We began with a minibinder of 68 residues, its second helix lying across the strands of the target, a protein of the single-strand binding protein family from Pucciniales. Every structure here was computed, and every gain or loss in binding is a prediction rather than a measurement.

The target sequence: MSAPLSRGLSHTVRSSIQRNPIQTISTRNYARLTLIGNLVQDARVIERGGDKEPMVALKVATADPLGREAREAGKEPTSSFHDVLSFNAGLNKYLAEFKKGSLVHVQADVRMQPQEQNDPSNYQPAVVRLTLREINKLRNPKTE

The starting binder: GEEEVREAVRFLVERVGPDIVYRDELDMRQFLYMVLAEMGDSPRVINRAIDAYRRILRRSGKLRFLAQ

The two are predicted to dock like this:
Amino acid sequence: MSAPLSRGLSHTVRSSIQRNPIQTISTRNYARLTLIGNLVQDARVIERGGDKEPMVALKVATADPLGREAREAGKEPTSSFHDVLSFNAGLNKYLAEFKKGSLVHVQADVRMQPQEQNDPSNYQPAVVRLTLREINKLRNPKTE
Amino acid sequence: GEEEVREAVRFLVERVGPDIVYRDELDMRQFLYMVLAEMGDSPRVINRAIDAYRRILRRSGKLRFLAQ
């Protein structure tokens, strides 16, 4: 009863009435992460030198969910910070204007980069690498 | 080598700068690692450059975290 990747993975445009069903024959693997959160700082343009396109760094904060007990006790949620890099020249012009506090909807490719284990007393966890693919600014900062 | 580490540190000082908001030590290390990896540096060079850059920020009074 396993209906893994073929049921929605190929994003067939026709899902109900008249469609070529997307069978289990071929779906390319990928990992995508979706975030909705606020920029904790203005977008940062980082020049790479030479003829390379600058990268733009976005740091997005999302609230970590609270359990009921913590919520009823009036605790503040912690935040997770997500660093997303963009290398797209078209998007980068738009992104460079994003300000602290902007509410954004981000879709990013995700890669888990293993680190070398050089210190037996100190485990080196994988680095999460997020590359921007799509973004929508849902709201500007409240201040003007 | 030593030269690659020096060049990575210079990049962090000159192109990234001290004004990135970091929640904590882990956030800073992860961000800097990601940036230097995109510059093509090896893991060993990256970790050494981050350690050196952290010392620079501490000595100049610019090492600050939101969580602390």

From that helix, the binder's Asp27, Phe31, Met34 and Glu38 faced the strands. The first helix rested against the target's Ile46 and Glu47, and the loop between the two helices met its Gln41, Arg44 and Phe81. Each step changed the best design so far.

The first swap was R23P, and predicted binding was weaker. Proline in the binder's loop still touched the target's Phe81, as arginine had, but nearby binder Val21 lost its backbone hydrogen bond to target Lys59. Proline's rigid ring may have bent the loop.

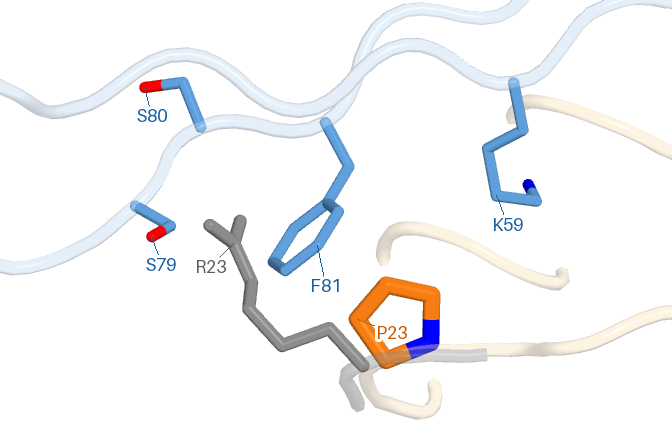
R23P beside target Lys59, Ser79 and Phe81, with the old side chain gray, the new one orange and target residues blue. The close-ups each come from a single predicted structure, whose polar contacts are dashed; the text follows the consensus of the predictions, so the two can differ.

Next came E38Y with R54Y, a pair predicted to bind worse. The binder's Glu38 had formed a salt bridge with target Arg129 and lain against Met55 and Phe87; tyrosine kept only Phe87. The bond from binder Val21 to target Lys59 went too. Position 54, in the third helix, had no lasting target contact either way, so the missing salt bridge was a plausible but unproven cause.

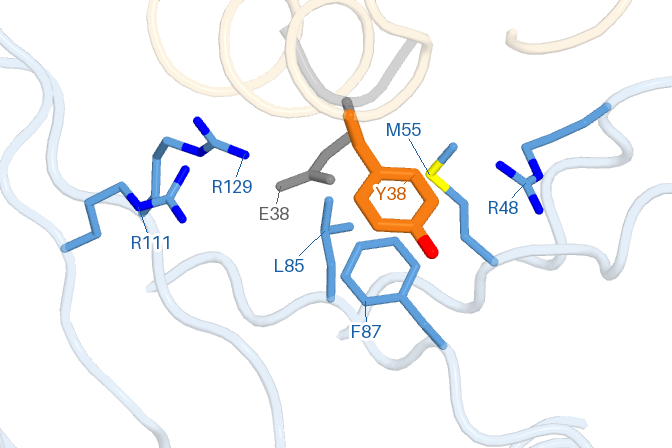
E38Y among target Met55, Phe87, Arg111 and Arg129.

With D27K, predicted binding was far weaker. The binder's Asp27 had paired with target Lys59 and leaned on Phe81, despite lying near the negative Asp83. With lysine there, the binder could not be placed reliably, perhaps because attraction to Lys59 had become repulsion.

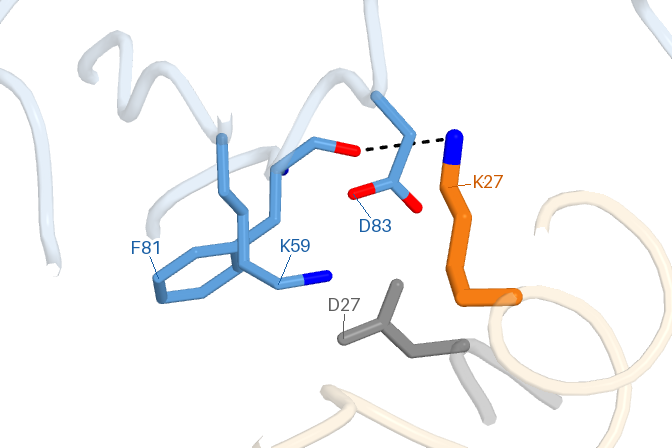
D27K near target Lys59, Phe81 and Asp83.

At the same position, D27Y was expected to hurt badly. An aromatic ring might in principle suit the target's Phe81, but tyrosine had no charge to offer Lys59, and no dependable arrangement of the complex emerged.

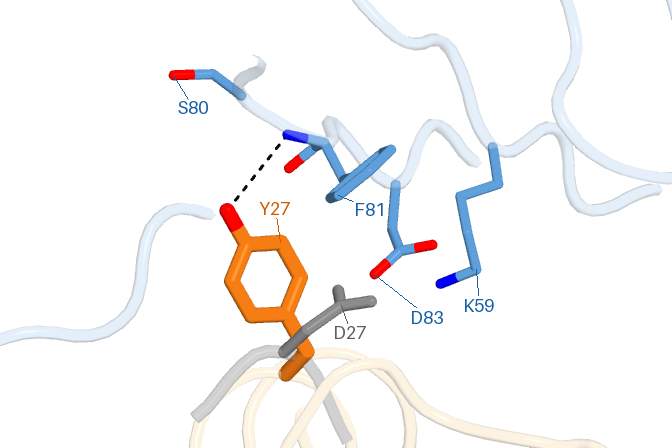
D27Y with target Lys59, Ser80, Phe81 and Asp83.

Then came D27W, predicted to bind much worse. Again the binder's placement was uncertain. All three replacements were larger than aspartate and lacked its negative charge, so crowding and the lost salt bridge could both have mattered.

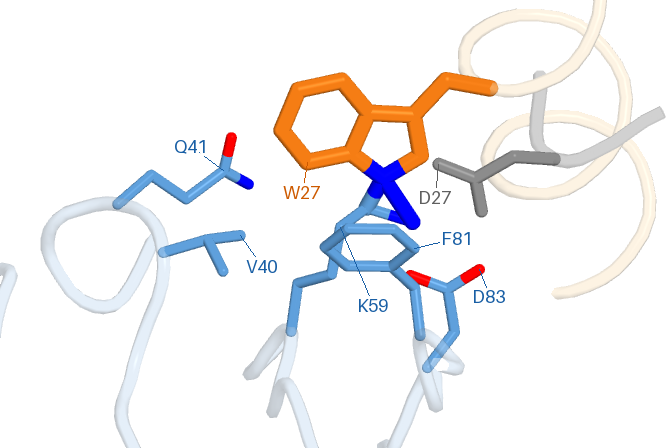
D27W surrounded by target Gln41, Lys59, Phe81 and Asp83.

The next step, still from the starting design, was M34Q, and predicted binding was stronger. Methionine had simply rested against target Asp83, Leu85 and Arg129. Glutamine hydrogen-bonded to the backbone of target Asp83, Val128 and Leu130, while binder Val35 gained contact with Leu85. An amide can both donate and accept hydrogen bonds, which probably suited the exposed backbone of these strands. This became the best design so far.

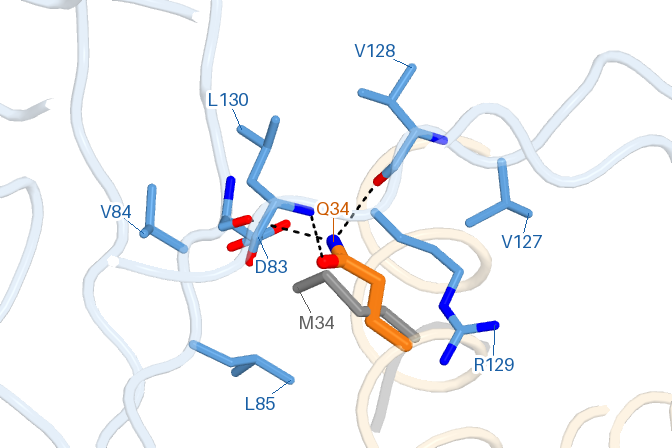
M34Q against target Asp83, Leu85, Val128, Arg129 and Leu130.

Combining Q34M with E38Y was expected to hurt. Methionine gave up the backbone hydrogen bonds, and tyrosine gave up the salt bridge to target Arg129. The binder's Tyr33 and Asn47 also parted from target Gln113 and Gln115, respectively. Either swap could have contributed, and neither was kept.

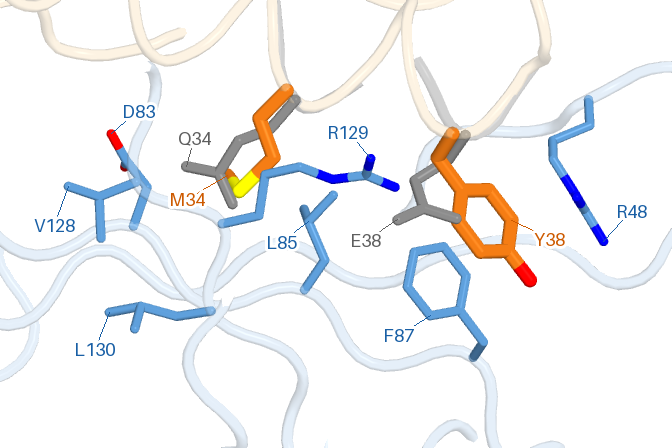
Q34M and E38Y with target Asp83, Phe87, Val128, Arg129 and Leu130.

I20Y and F31R together made predicted binding far weaker. In the binder's loop, Ile20 had touched target Arg44, while Phe31 on the helix had covered target Ala57 and Asp83. The variant had no trustworthy placement. Putting a charge where a nonpolar ring had been might explain that, but this step could not separate the swaps.

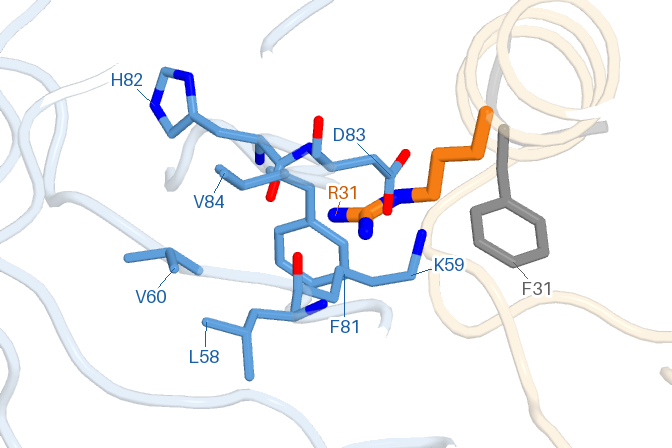
F31R, overlaid on the earlier design's pose, near target Lys59, Phe81 and Asp83.

Back in the loop, R23L was predicted to bind much worse. In the best design so far, binder Arg23 hydrogen-bonded to the backbone of target Ser79 and lay against Phe81. Leucine kept only Phe81. Binder Val21 also lost its links to target Val40 and Lys59, and binder Val35 left Leu85. Arginine's polar tip, absent from both leucine and proline, may have helped seat the loop.

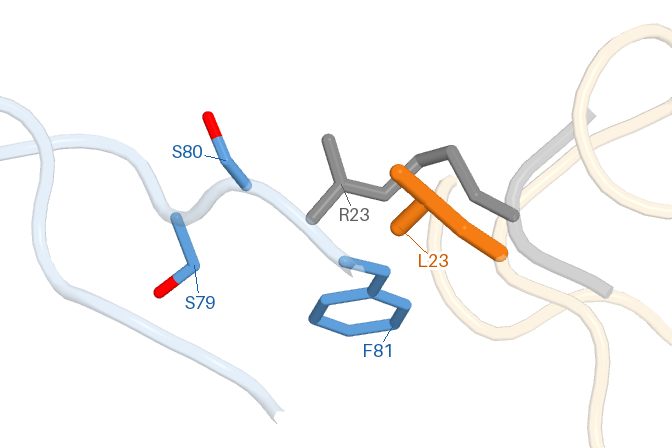
R23L next to target Ser79, Ser80 and Phe81.

The pairing of I20Y with Y33V was expected to help. Where isoleucine had met only target Arg44, the larger Tyr20 also reached Gln41 and Lys59. On the second helix, Val33 kept tyrosine's contacts with target Gln115 and Val127 but dropped Gln113. Target Arg44 gained a salt bridge from binder Asp19 and a backbone hydrogen bond from binder Arg15, and binder Arg29 bonded to target Gln115, although the binder's Val16 and Val21 shed some contacts.

Both swaps were carried forward alongside Gln34, and neither could be credited alone. That Tyr20 was accommodated here suggested F31R had caused the earlier trouble.

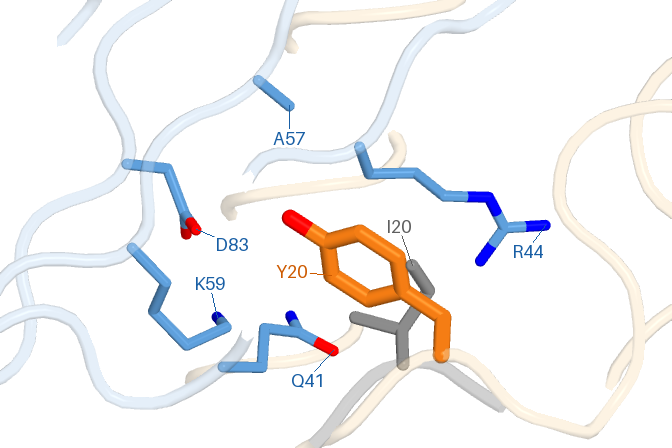
I20Y amid target Gln41, Arg44, Ala57, Lys59 and Asp83.

After R29E, predicted binding was much weaker. From the second helix, Arg29 had hydrogen-bonded to target Gln115 and Gln124. With glutamate the complex could not be modelled confidently; the shorter, oppositely charged side chain may have been unable to replace those bonds.

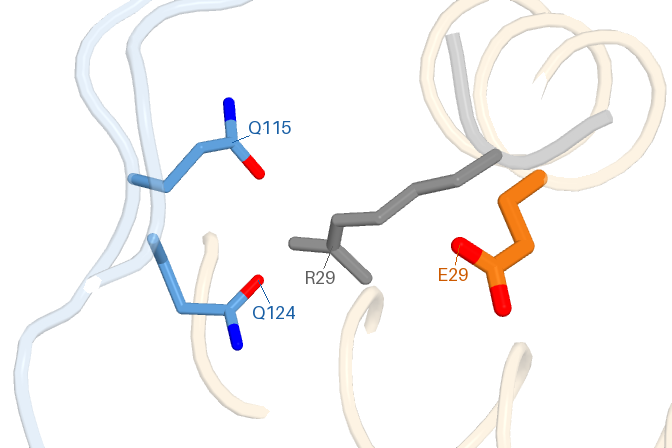
R29E, overlaid on the earlier design's pose, with target Gln115 and Gln124.

P43F, in the third helix, left predicted binding about the same. Proline had only grazed target Glu116, whereas phenylalanine lay against both Glu116 and Gln113. Binder Val21 regained target Val40, but binder Arg15 lost its bond to target Arg44. The extra contact brought no clear benefit, and proline stayed.

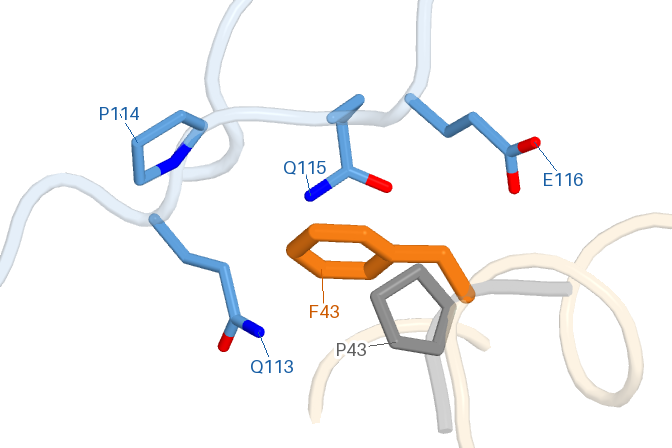
P43F alongside target Gln113, Pro114, Gln115 and Glu116.

F31I was expected to hurt a great deal. With isoleucine replacing the ring over target Ala57 and Asp83, the binder found no convincing position. Since isoleucine is also nonpolar, the site seemed to need phenylalanine's size or flat shape as well.

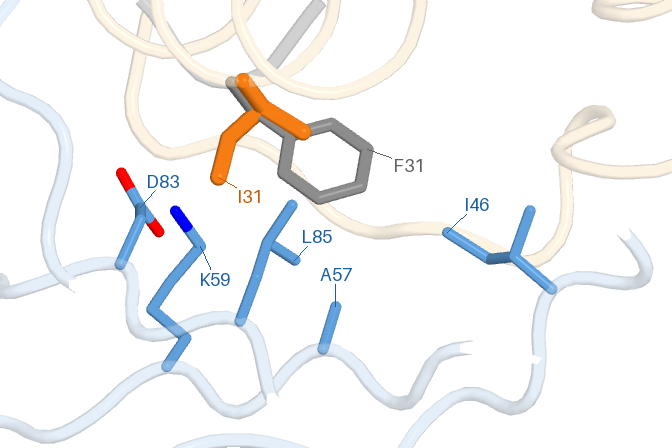
F31I facing target Ile46, Ala57, Lys59, Asp83 and Leu85.

The loop swap V21S gave far weaker predicted binding. Valine had nestled against target Gln41 and made a backbone hydrogen bond to it. Serine could in principle keep that bond, yet the binder's placement became unreliable, suggesting that valine's branched, nonpolar side chain helped hold the loop there.

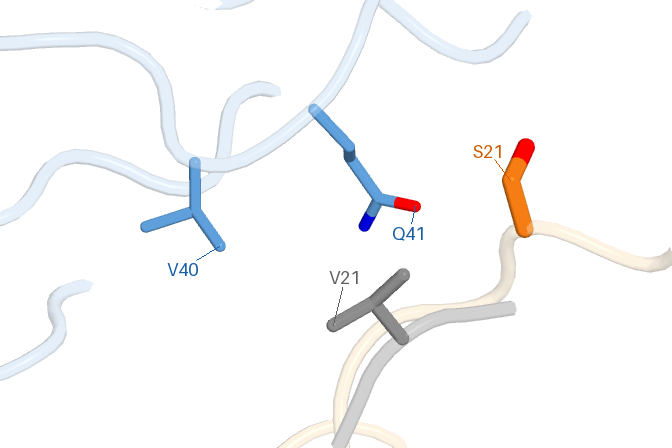
V21S, overlaid on the earlier design's pose, by target Val40 and Gln41.

With Q30N, the design was predicted to bind better. This second-helix residue touched target Val127 both before and after, so its own contacts did not explain the gain. Elsewhere, binder Val16 regained target Ile46, and binder Val33 and Ala37 met target Gln113, while binder Arg15 lost its bond to target Arg44. The shorter side chain may have let the helix settle differently. The swap was kept.

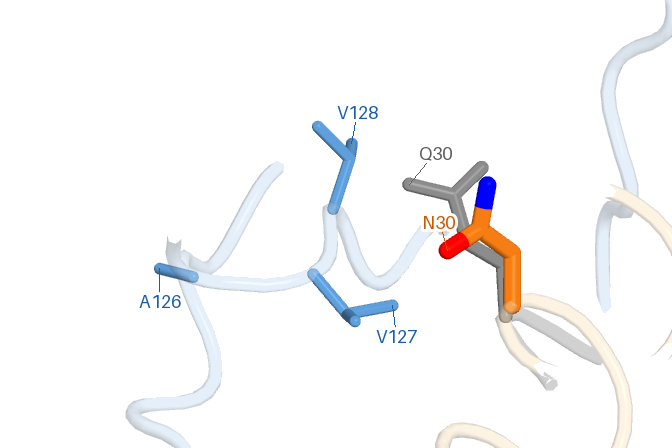
Q30N opposite target Ala126, Val127 and Val128.

Then R29L and P43F were made together, and predicted binding was far weaker. Leucine lost arginine's hydrogen bond to target Gln115 and found no stable partner, while phenylalanine touched target Glu116 as proline now did. The binder also lost contacts with target Ile46, Met55 and Gln113. Because P43F alone had been neutral in a similar design, losing Arg29 was the likelier cause.

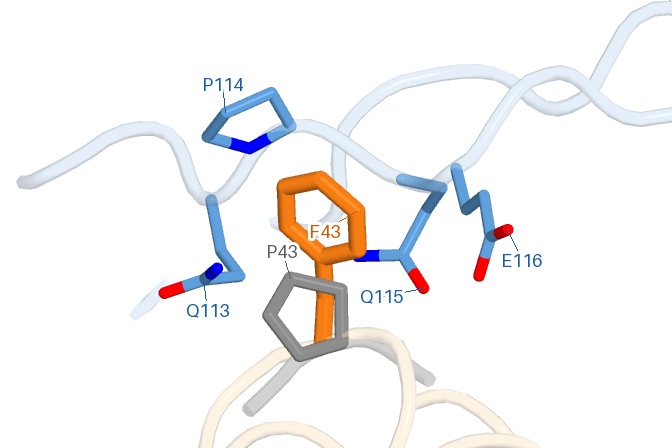
P43F near target Gln113, Gln115 and Glu116.

The best design overall therefore carried I20Y, Q30N, Y33V and M34Q. It was predicted to bind far better than the starting design, and its interface was modelled with confidence.

Its sequence: GEEEVREAVRFLVERVGPDYVYRDELDMRNFLVQVLAEMGDSPRVINRAIDAYRRILRRSGKLRFLAQ

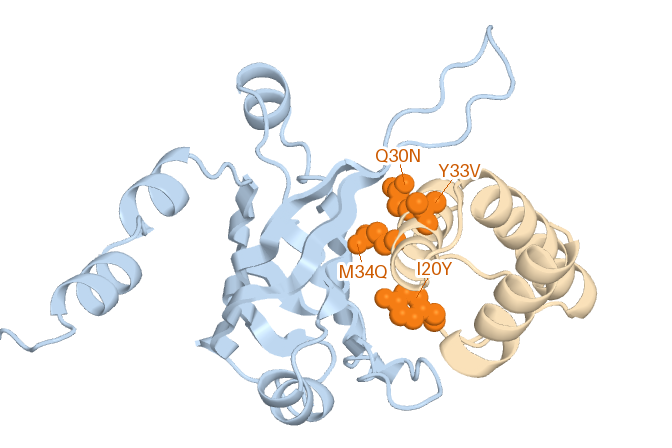
The whole final complex, with the target pale blue, the binder pale orange and the side chains changed from the start as orange spheres.

So what did this target want from a binder? Along the binder's second helix, the predictions favored a small acid at 27 for target Lys59, arginine at 29 for target Gln115, a flat aromatic ring at 31 over target Ala57, and glutamine at 34 to bond with the strands' backbone. They preferred the shorter amide at 30, and probably an acid at 38, which ended up paired with target Arg111 and Arg129.

In the binder's loop, they favored valine at 21 against target Gln41 and arginine at 23 reaching target Ser79. Tyrosine at 20, which in the final design also hydrogen-bonded to target Asp83, was favored jointly with valine at 33. What the predictions discouraged was bulk or positive charge at 27, giving up the ring at 31, serine at 21, and replacing either of those arginines. Extra nonpolar surface at 43 offered no predicted gain.